Designing a nanobody against a molybdopterin synthase sulfur carrier subunit

How does a protein grip a surface where charged and oily groups lie side by side? Covering a hydrophobic side chain is usually favorable, but covering a charge strips away its water and calls for a partner in return. Our site, on the molybdopterin synthase sulfur carrier subunit of a Thermanaeromonas species, mixes arginines, acidic residues and phenylalanines, so it poses both problems at once.

The target sequence: MEVKVSTILDLAQFLGTSELTVSVPAKATVMNVLEAVRELTGRDVREKIIAPETGDLKSFIRVFVEGRDVRFLQGLATPVNPGDTVLILPPAAGG

The starting nanobody (VHH): QVQLQESGGGLVQAGGSLRLSCAASERNIGRYDIGWFRQAPGREREFLAQILGDIGAPYYAESVKDRTTISRDNAKNTVYLEMNNLNADDTGIYFCAAIDLSSDSKNPYKIYWGQGTQVTVSS

Predicted starting complex, target first:
Amino acid sequence: MEVKVSTILDLAQFLGTSELTVSVPAKATVMNVLEAVRELTGRDVREKIIAPETGDLKSFIRVFVEGRDVRFLQGLATPVNPGDTVLILPPAAGG
Amino acid sequence: QVQLQESGGGLVQAGGSLRLSCAASERNIGRYDIGWFRQAPGREREFLAQILGDIGAPYYAESVKDRTTISRDNAKNTVYLEMNNLNADDTGIYFCAAIDLSSDSKNPYKIYWGQGTQVTVSS
């Protein structure tokens, strides 16, 4: 199934685009979408947004699935559906 | 630990508007992402809107974005939800919730919920 990925600022520059479409398995999660982004682009956004100590999103990174913040859902295990848009927002200050 | 108190609920006529307040117990409200949710009887809690603490940017559920505004007053340590053109489907308990952006790695997704305020839309 296909899922759209949207991002801005430093992450868009890192990926070379602000939007892309990835193919993921049935019953995919946000983590599977991130894996598909690396497979498509050769660029691993997980290095930028996941805390290596916990394996979870860093507290200042927001990921939305169809406008719903996954921090109020199941985090990286949040399910995605065909045609969903996953928005990844980096920190505003960029560093 | 931040504590949240919602206010501004009550009886509203259909076609009318609501303005809810979420007052935070801590003065640095920009430390938190704050969202508004609602729950109608027998239904799951529904996301409405969120304001990001570090940049002040709003995000809205698609179903309500045309008639909803979230805003923040840092001096009053309060986040507001305004919703226009109400109908019976807007009846429910409205909650605010906060995520601490400065949380350490031990508890990165701790969510602080308010008590809720009832909104009832009559015809």

All structures and outcomes here are computed, with a model's interface score standing in for binding measurements. Numbering runs sequentially along each chain and follows no antibody scheme. Each step mutates the binder's parent sequence, the best so far, and is compared with it.

Q: What does L52M do in CDR2?

A: Predicted affinity is essentially unchanged, and the parent stays. Binder Leu52 rests against target Arg62, while the longer, flexible methionine also reaches the target's Phe64 and Leu89. Touching more surface does not automatically help.

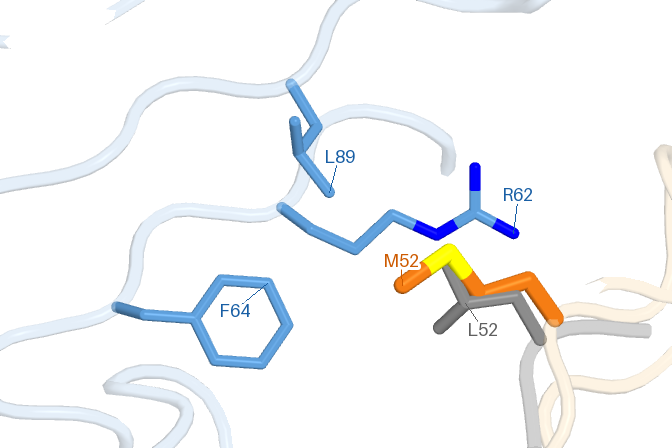
L52M beside target Arg62, Phe64 and Leu89, with the old side chain gray, the new one orange and target residues blue. Here and below, any dashes link polar atoms that lie close in one sampled model; the text goes by what most predictions agree on, which may be fewer bonds.

Q: What about three aromatic substitutions, D33W/D54Y/I111W?

A: The variant ranks far worse and is dropped. In the parent, Asp33 of CDR1 forms salt bridges with target Arg62 and Arg71, Asp54 of CDR2 also pairs with Arg62, and Ile111 of CDR3 lies against target Phe72. The variant cannot be placed reliably on the target. Lost charge pairing and added bulk are both plausible causes.

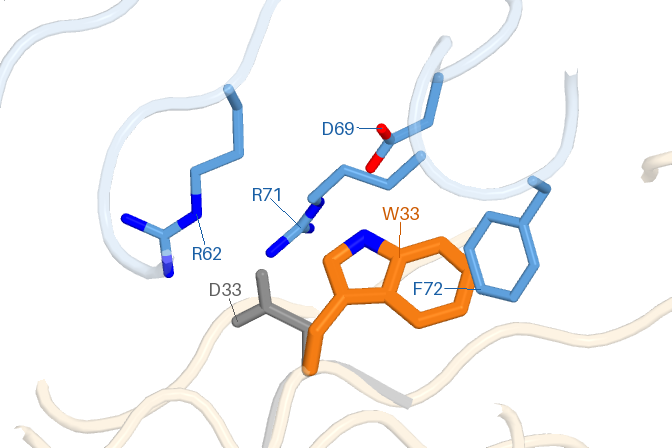
D33W, with the variant laid onto the earlier pose, near target Arg62, Asp69, Arg71 and Phe72.

Q: How does I55L/S103T/Y109R fare?

A: It ranks about level, so we keep the parent. In CDR2, Leu55 touches target Ala92 as isoleucine did. In CDR3, Thr103 makes a backbone hydrogen bond with target Ser59, which serine only grazed. Binder Arg109 gains a salt bridge to target Asp56 and still leans on Arg71, but gives up the tyrosine's packing and hydrogen bond at target Leu57. Gains and losses may cancel.

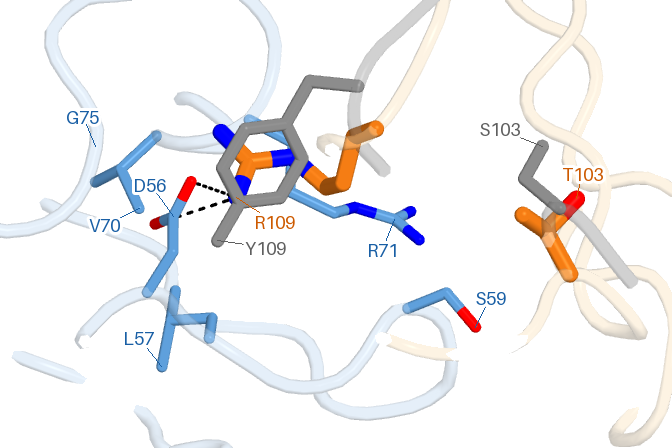
Y109R and S103T among target Asp56, Leu57, Ser59, Val70, Arg71 and Gly75.

Q: What happens with the charge reversal D33K?

A: Predicted affinity decreases sharply, and the mutation is discarded. No dependable binding arrangement emerges. Although binder Asp33 sits near the like-charged target Asp69, its pairing with target Arg62 and Arg71 appears to matter much more, and lysine would face those arginines with a positive charge.

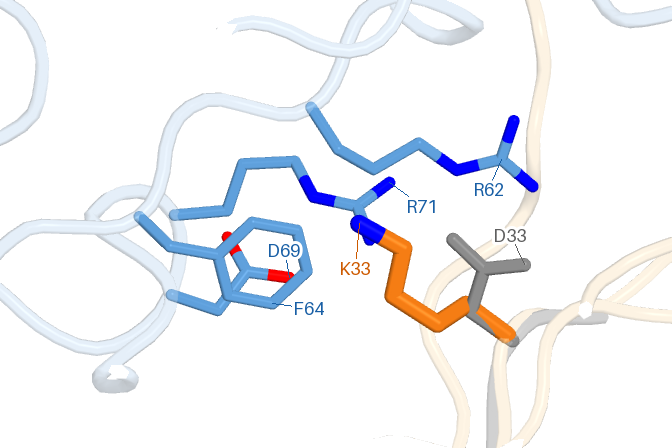
D33K, with the variant laid onto the earlier pose, near target Arg62, Phe64, Asp69 and Arg71.

Q: And P108R in CDR3?

A: Predicted affinity increases, and this becomes the parent sequence. The proline only brushed target Ser59, whereas arginine lies against target Asp56 and forms a salt bridge with it. Binder Tyr109 cedes its Asp56 contact, while binder Ala97, Leu101 and Lys106 pick up target Phe72, Phe60 and Glu53, respectively. A long cation seems to suit this acidic loop, and removing proline may also let CDR3 settle differently.

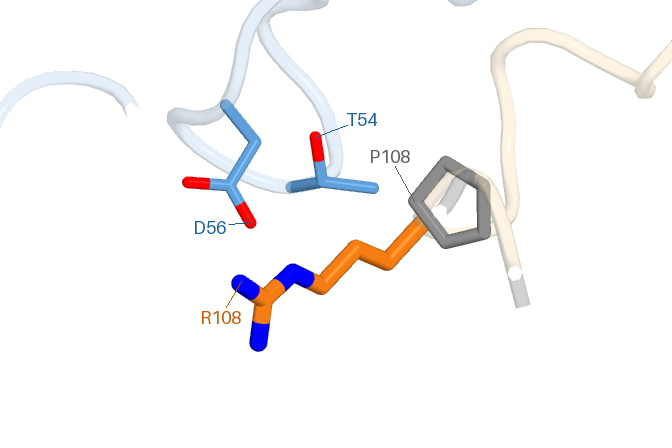
P108R beside target Thr54 and Asp56.

Q: What follows from swapping isomers in CDR3 with I99L?

A: The variant is far inferior by the score and is set aside. Either side chain packs against target Arg71 and Phe72, but with leucine, binder Lys106 loses target Glu53 and binder Tyr109 loses target Ser59. Isoleucine branches closer to the backbone and may brace the loop, though the local contacts do not explain so large a drop.

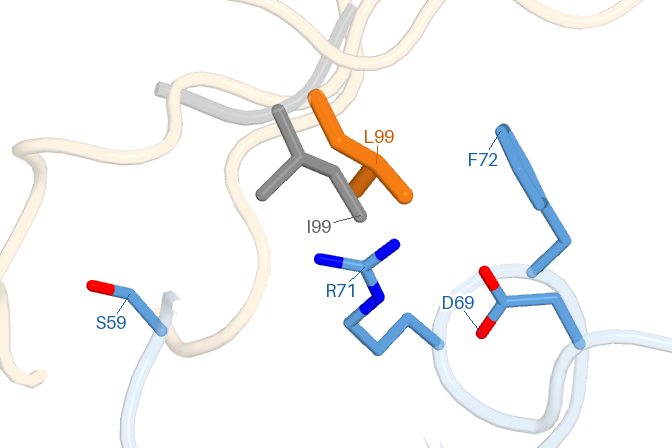
I99L near target Ser59, Asp69, Arg71 and Phe72.

Q: What does N28V do in CDR1?

A: It ranks worse, so binder Asn28 stays. Neither residue makes a lasting contact with the target, so the interface offers no explanation. An effect on the loop's shape is possible.

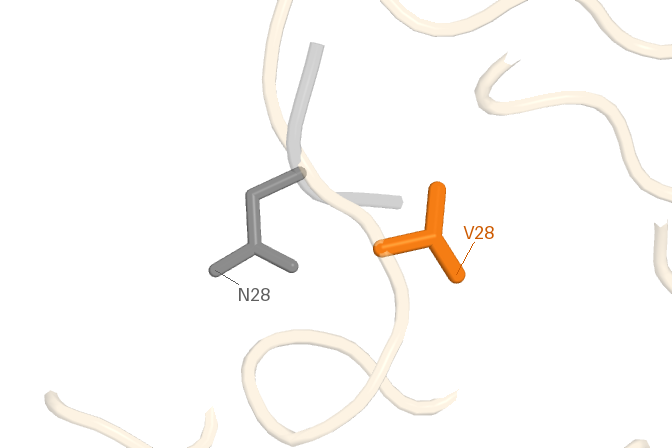
N28V, with no target residue close enough to be drawn.

Q: How does D33P/D54N/I99F compare?

A: Predicted affinity decreases greatly, and the parent stands. The variant finds no convincing position on the target. It removes the carboxylates facing target Arg62 and Arg71 and substitutes a ring for the isoleucine against target Phe72. Any of these could be responsible.

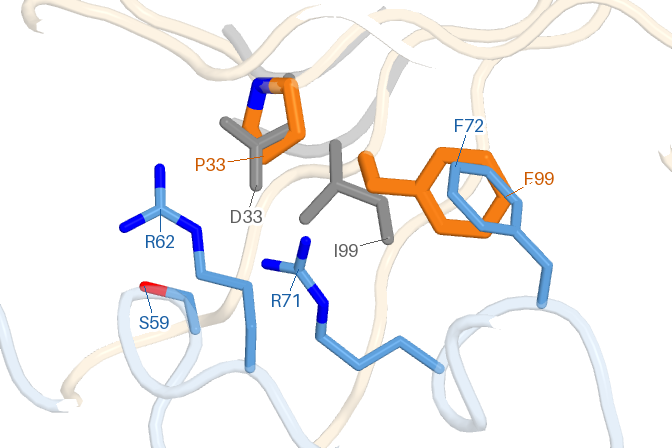
I99F and D33P, with the variant laid onto the earlier pose, near target Ser59, Arg62, Arg71 and Phe72.

Q: What if we make R108Q?

A: The result is inferior by the score, and arginine is retained. Glutamine is polar but neutral, so it cannot form the salt bridge, and it merely skims target Thr54 and Asp56. Binder Lys106 also lets go of target Glu53. This supports the inference that positive charge matters at binder position 108.

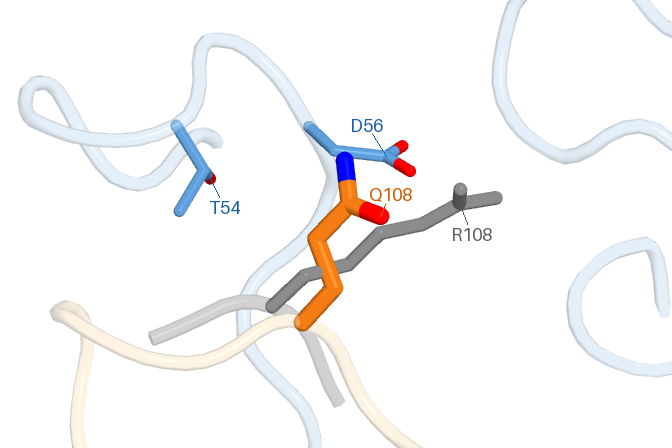
R108Q beside target Thr54 and Asp56.

Q: Where does P58T/I99L/K106P land?

A: It ranks much worse and is not kept. Binder position 58 in CDR2 stays clear of the target, and Leu99 still meets target Arg71 and Phe72. Binder Pro106 touches target Thr54 where lysine touched Glu53. Binder Arg108 loses its salt bridge, and Tyr109 leaves target Ser59. Since I99L alone is very costly, we learn little about its companions.

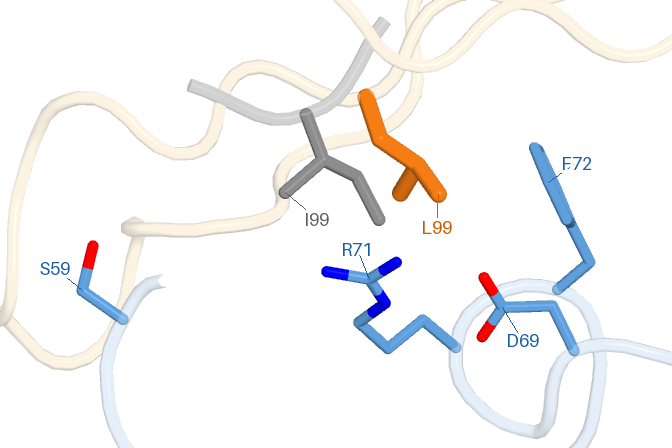
I99L near target Ser59, Asp69, Arg71 and Phe72.

Q: What about three prolines in CDR3, S103P/K106P/R108P?

A: Predicted affinity decreases steeply, leaving the parent in place. Binder position 103 still only grazes target Ser59, but positions 106 and 108 lose target Glu53 and Asp56. Binder Tyr109 returns to Asp56, while binder Ala97 and Leu101 release target Phe72 and Phe60. The loop has shed positive charge and backbone freedom together, and either loss could hurt.

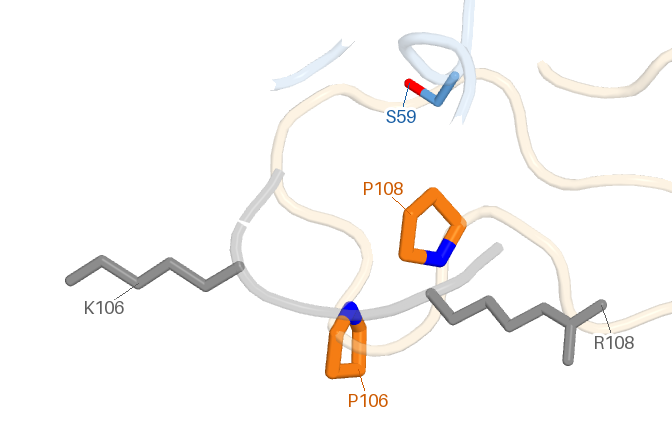
R108P and K106P near target Ser59, with the old binder laid onto the new pose.

Q: What comes of L101R/S102Y/R108Q, all in CDR3?

A: This variant ranks far worse and is rejected. The binder shifts on the target. Its Arg101 keeps the backbone hydrogen bond to target Ser59, but gives up leucine's packing on Phe60 and brings a positive charge near target Arg62. Binder Tyr102, like serine, hardly touches Ser59, and Gln108 trades target Asp56 for Thr54. Repulsion may compound the cost already seen for R108Q.

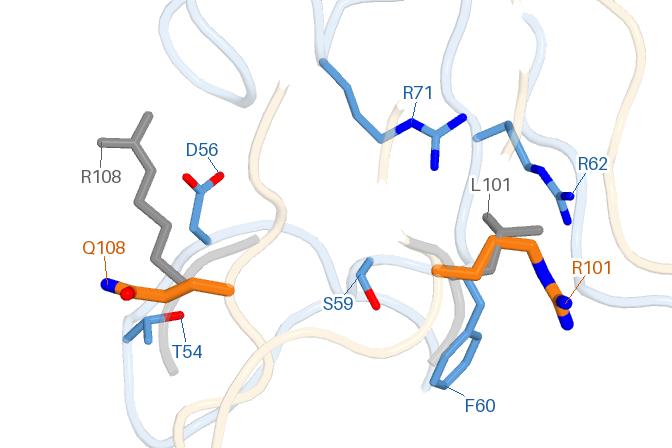
L101R and R108Q among target Thr54, Asp56, Ser59, Phe60, Arg62 and Arg71.

Q: How does Y32F/S103P/K106P turn out?

A: It is greatly inferior by the score, and we discard it. Binder position 32 in CDR1 has no stable target contact either way, and the prolines lose the contacts with target Ser59 and Glu53. Binder Arg108, though still present, disengages from target Asp56. The prolines may bend the loop so that the arginine cannot reach its partner.

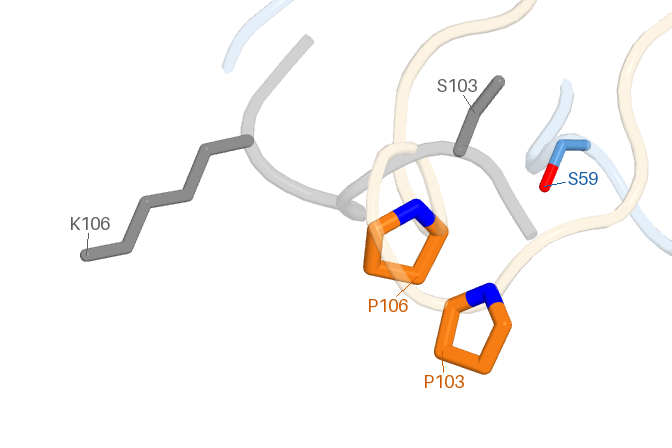
K106P and S103P near target Ser59, with the old binder laid onto the new pose.

Q: And I99L/S103P/R108P?

A: Predicted affinity decreases by a wide margin, so the parent holds. Binder Leu99 stays on target Arg71 and Phe72, Pro103 reaches target Phe60, and Tyr109 regains target Asp56 and its hydrogen bond to Leu57. However, the salt bridge from binder position 108 is gone, as is binder Lys106's contact with target Glu53. The gains apparently cannot offset two mutations already known to be unfavorable.

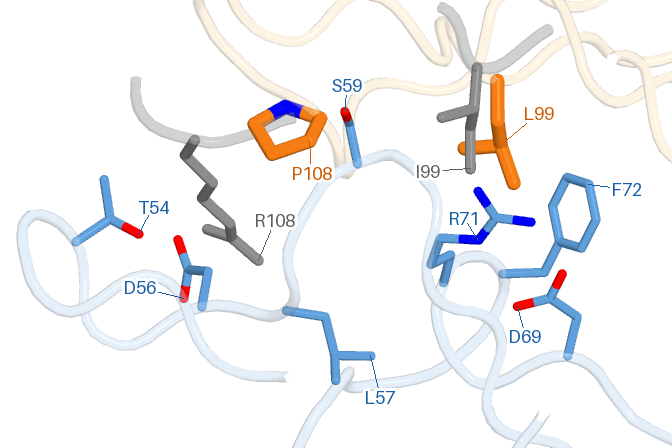
I99L and R108P among target Thr54, Asp56, Leu57, Ser59, Asp69, Arg71 and Phe72.

Q: What does P58T/Y59F/N107D do?

A: It ranks better and becomes the parent sequence. In CDR2, Phe59 keeps the tyrosine's contact with target Phe64 and exchanges target Leu89 for Leu87, while binder Leu52 also reaches Phe64. Binder Thr58 remains off the target, and Asp107 in CDR3, like asparagine, only brushes target Thr54. Some packing is lost at binder Leu101 and Arg108. Dropping a hydroxyl may suit the oily strands, but this step cannot assign the credit.

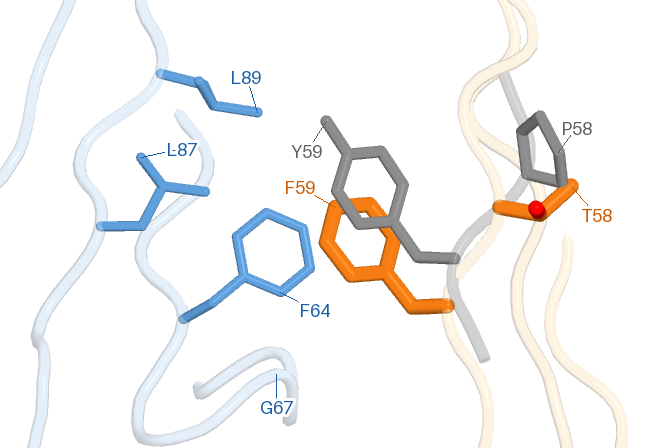
Y59F and P58T near target Phe64, Gly67, Leu87 and Leu89.

Q: What is the effect of S102N in CDR3?

A: Predicted affinity holds about steady, and the parent is unchanged. Serine has no persistent target contact, and asparagine just grazes target Ser59. Either small polar residue seems acceptable at this edge.

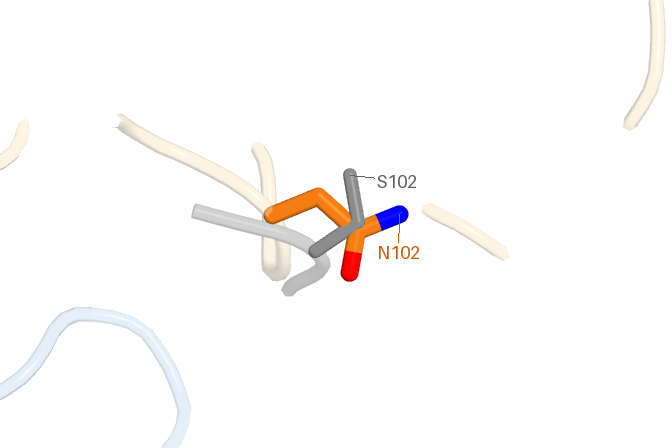
S102N, with no target residue close enough to be drawn.

Q: What about I29F in CDR1?

A: It is on a par by the score and is not adopted. Neither side chain engages the target, so the added ring has no evident partner there.

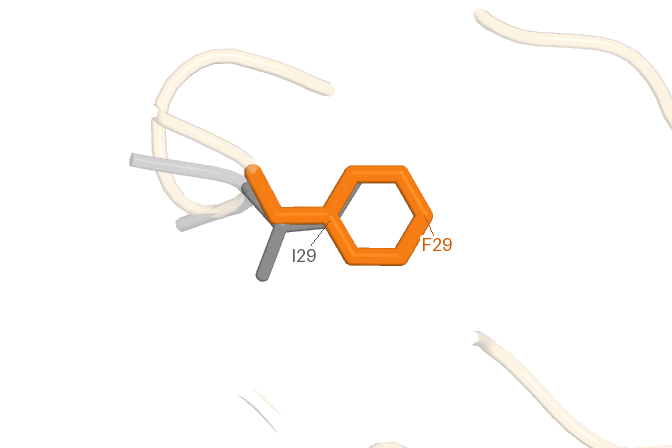
I29F, with no target residue close enough to be drawn.

Q: How does Y32F/S102N/D104P fare?

A: The variant is superior by the score, and we carry it forward. Binder positions 32 and 104 stay out of contact before and after, and Asn102 skims target Ser59. The gains appear elsewhere: binder Leu101 recovers target Phe60, and Arg108 packs against target Asp56 again and hydrogen-bonds to the backbone of target Thr54. S102N alone was neutral, so Y32F, D104P or the combination presumably helps, perhaps by steadying CDR3.

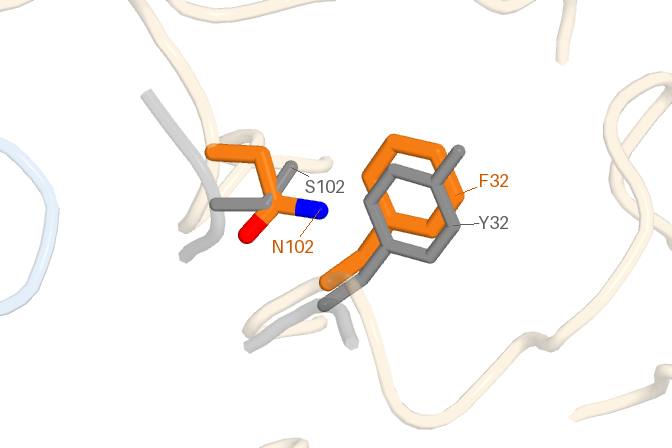
S102N and Y32F, with no target residue close enough to be drawn.

This is the best design overall. It carries Y32F/P58T/Y59F/S102N/D104P/N107D/P108R, ranks far better than the start and has a confidently modelled interface.

The final sequence: QVQLQESGGGLVQAGGSLRLSCAASERNIGRFDIGWFRQAPGREREFLAQILGDIGATFYAESVKDRTTISRDNAKNTVYLEMNNLNADDTGIYFCAAIDLNSPSKDRYKIYWGQGTQVTVSS

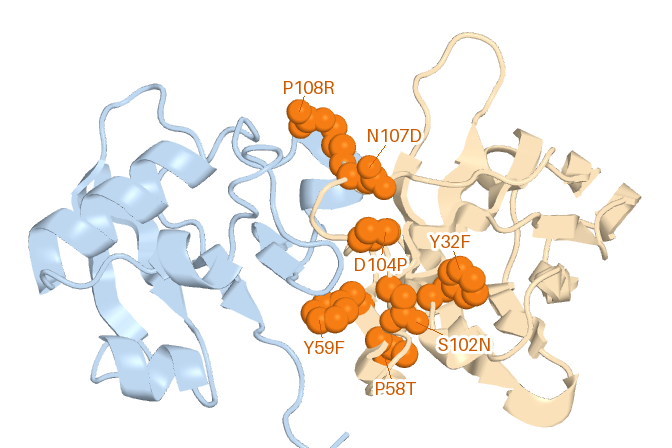
The final complex, with the target pale blue, the binder pale orange and side chains that differ from the start as orange spheres.

What, then, does this target want? The predictions favor opposite charges in two regions: binder Asp33, accompanied by Asp54, at the target's Arg62 and Arg71, and binder Arg108 at the target's Asp56, with binder Lys106 beside target Glu53. They also favor closely fitted hydrophobic groups. The binder's Ile99, Ile111 and framework Phe37 cover target Phe72, its Leu52 and Phe59 cover target Phe64, and its Leu101 meets target Phe60. Binder Gln50 supplies a hydrogen bond to target Asp69, and binder Tyr109 lies across target Leu57, Ser59 and Arg71.

The predictions argue against bringing positive charge toward the target's arginines, removing it from binder position 108, or replacing binder Ile99 even with leucine. Binder Asn28 is best kept despite its lack of contacts. Proline depends on position: every variant with it at binder position 103 or 106 ranks far worse, although always alongside other mutations, while the best design carries it at 104.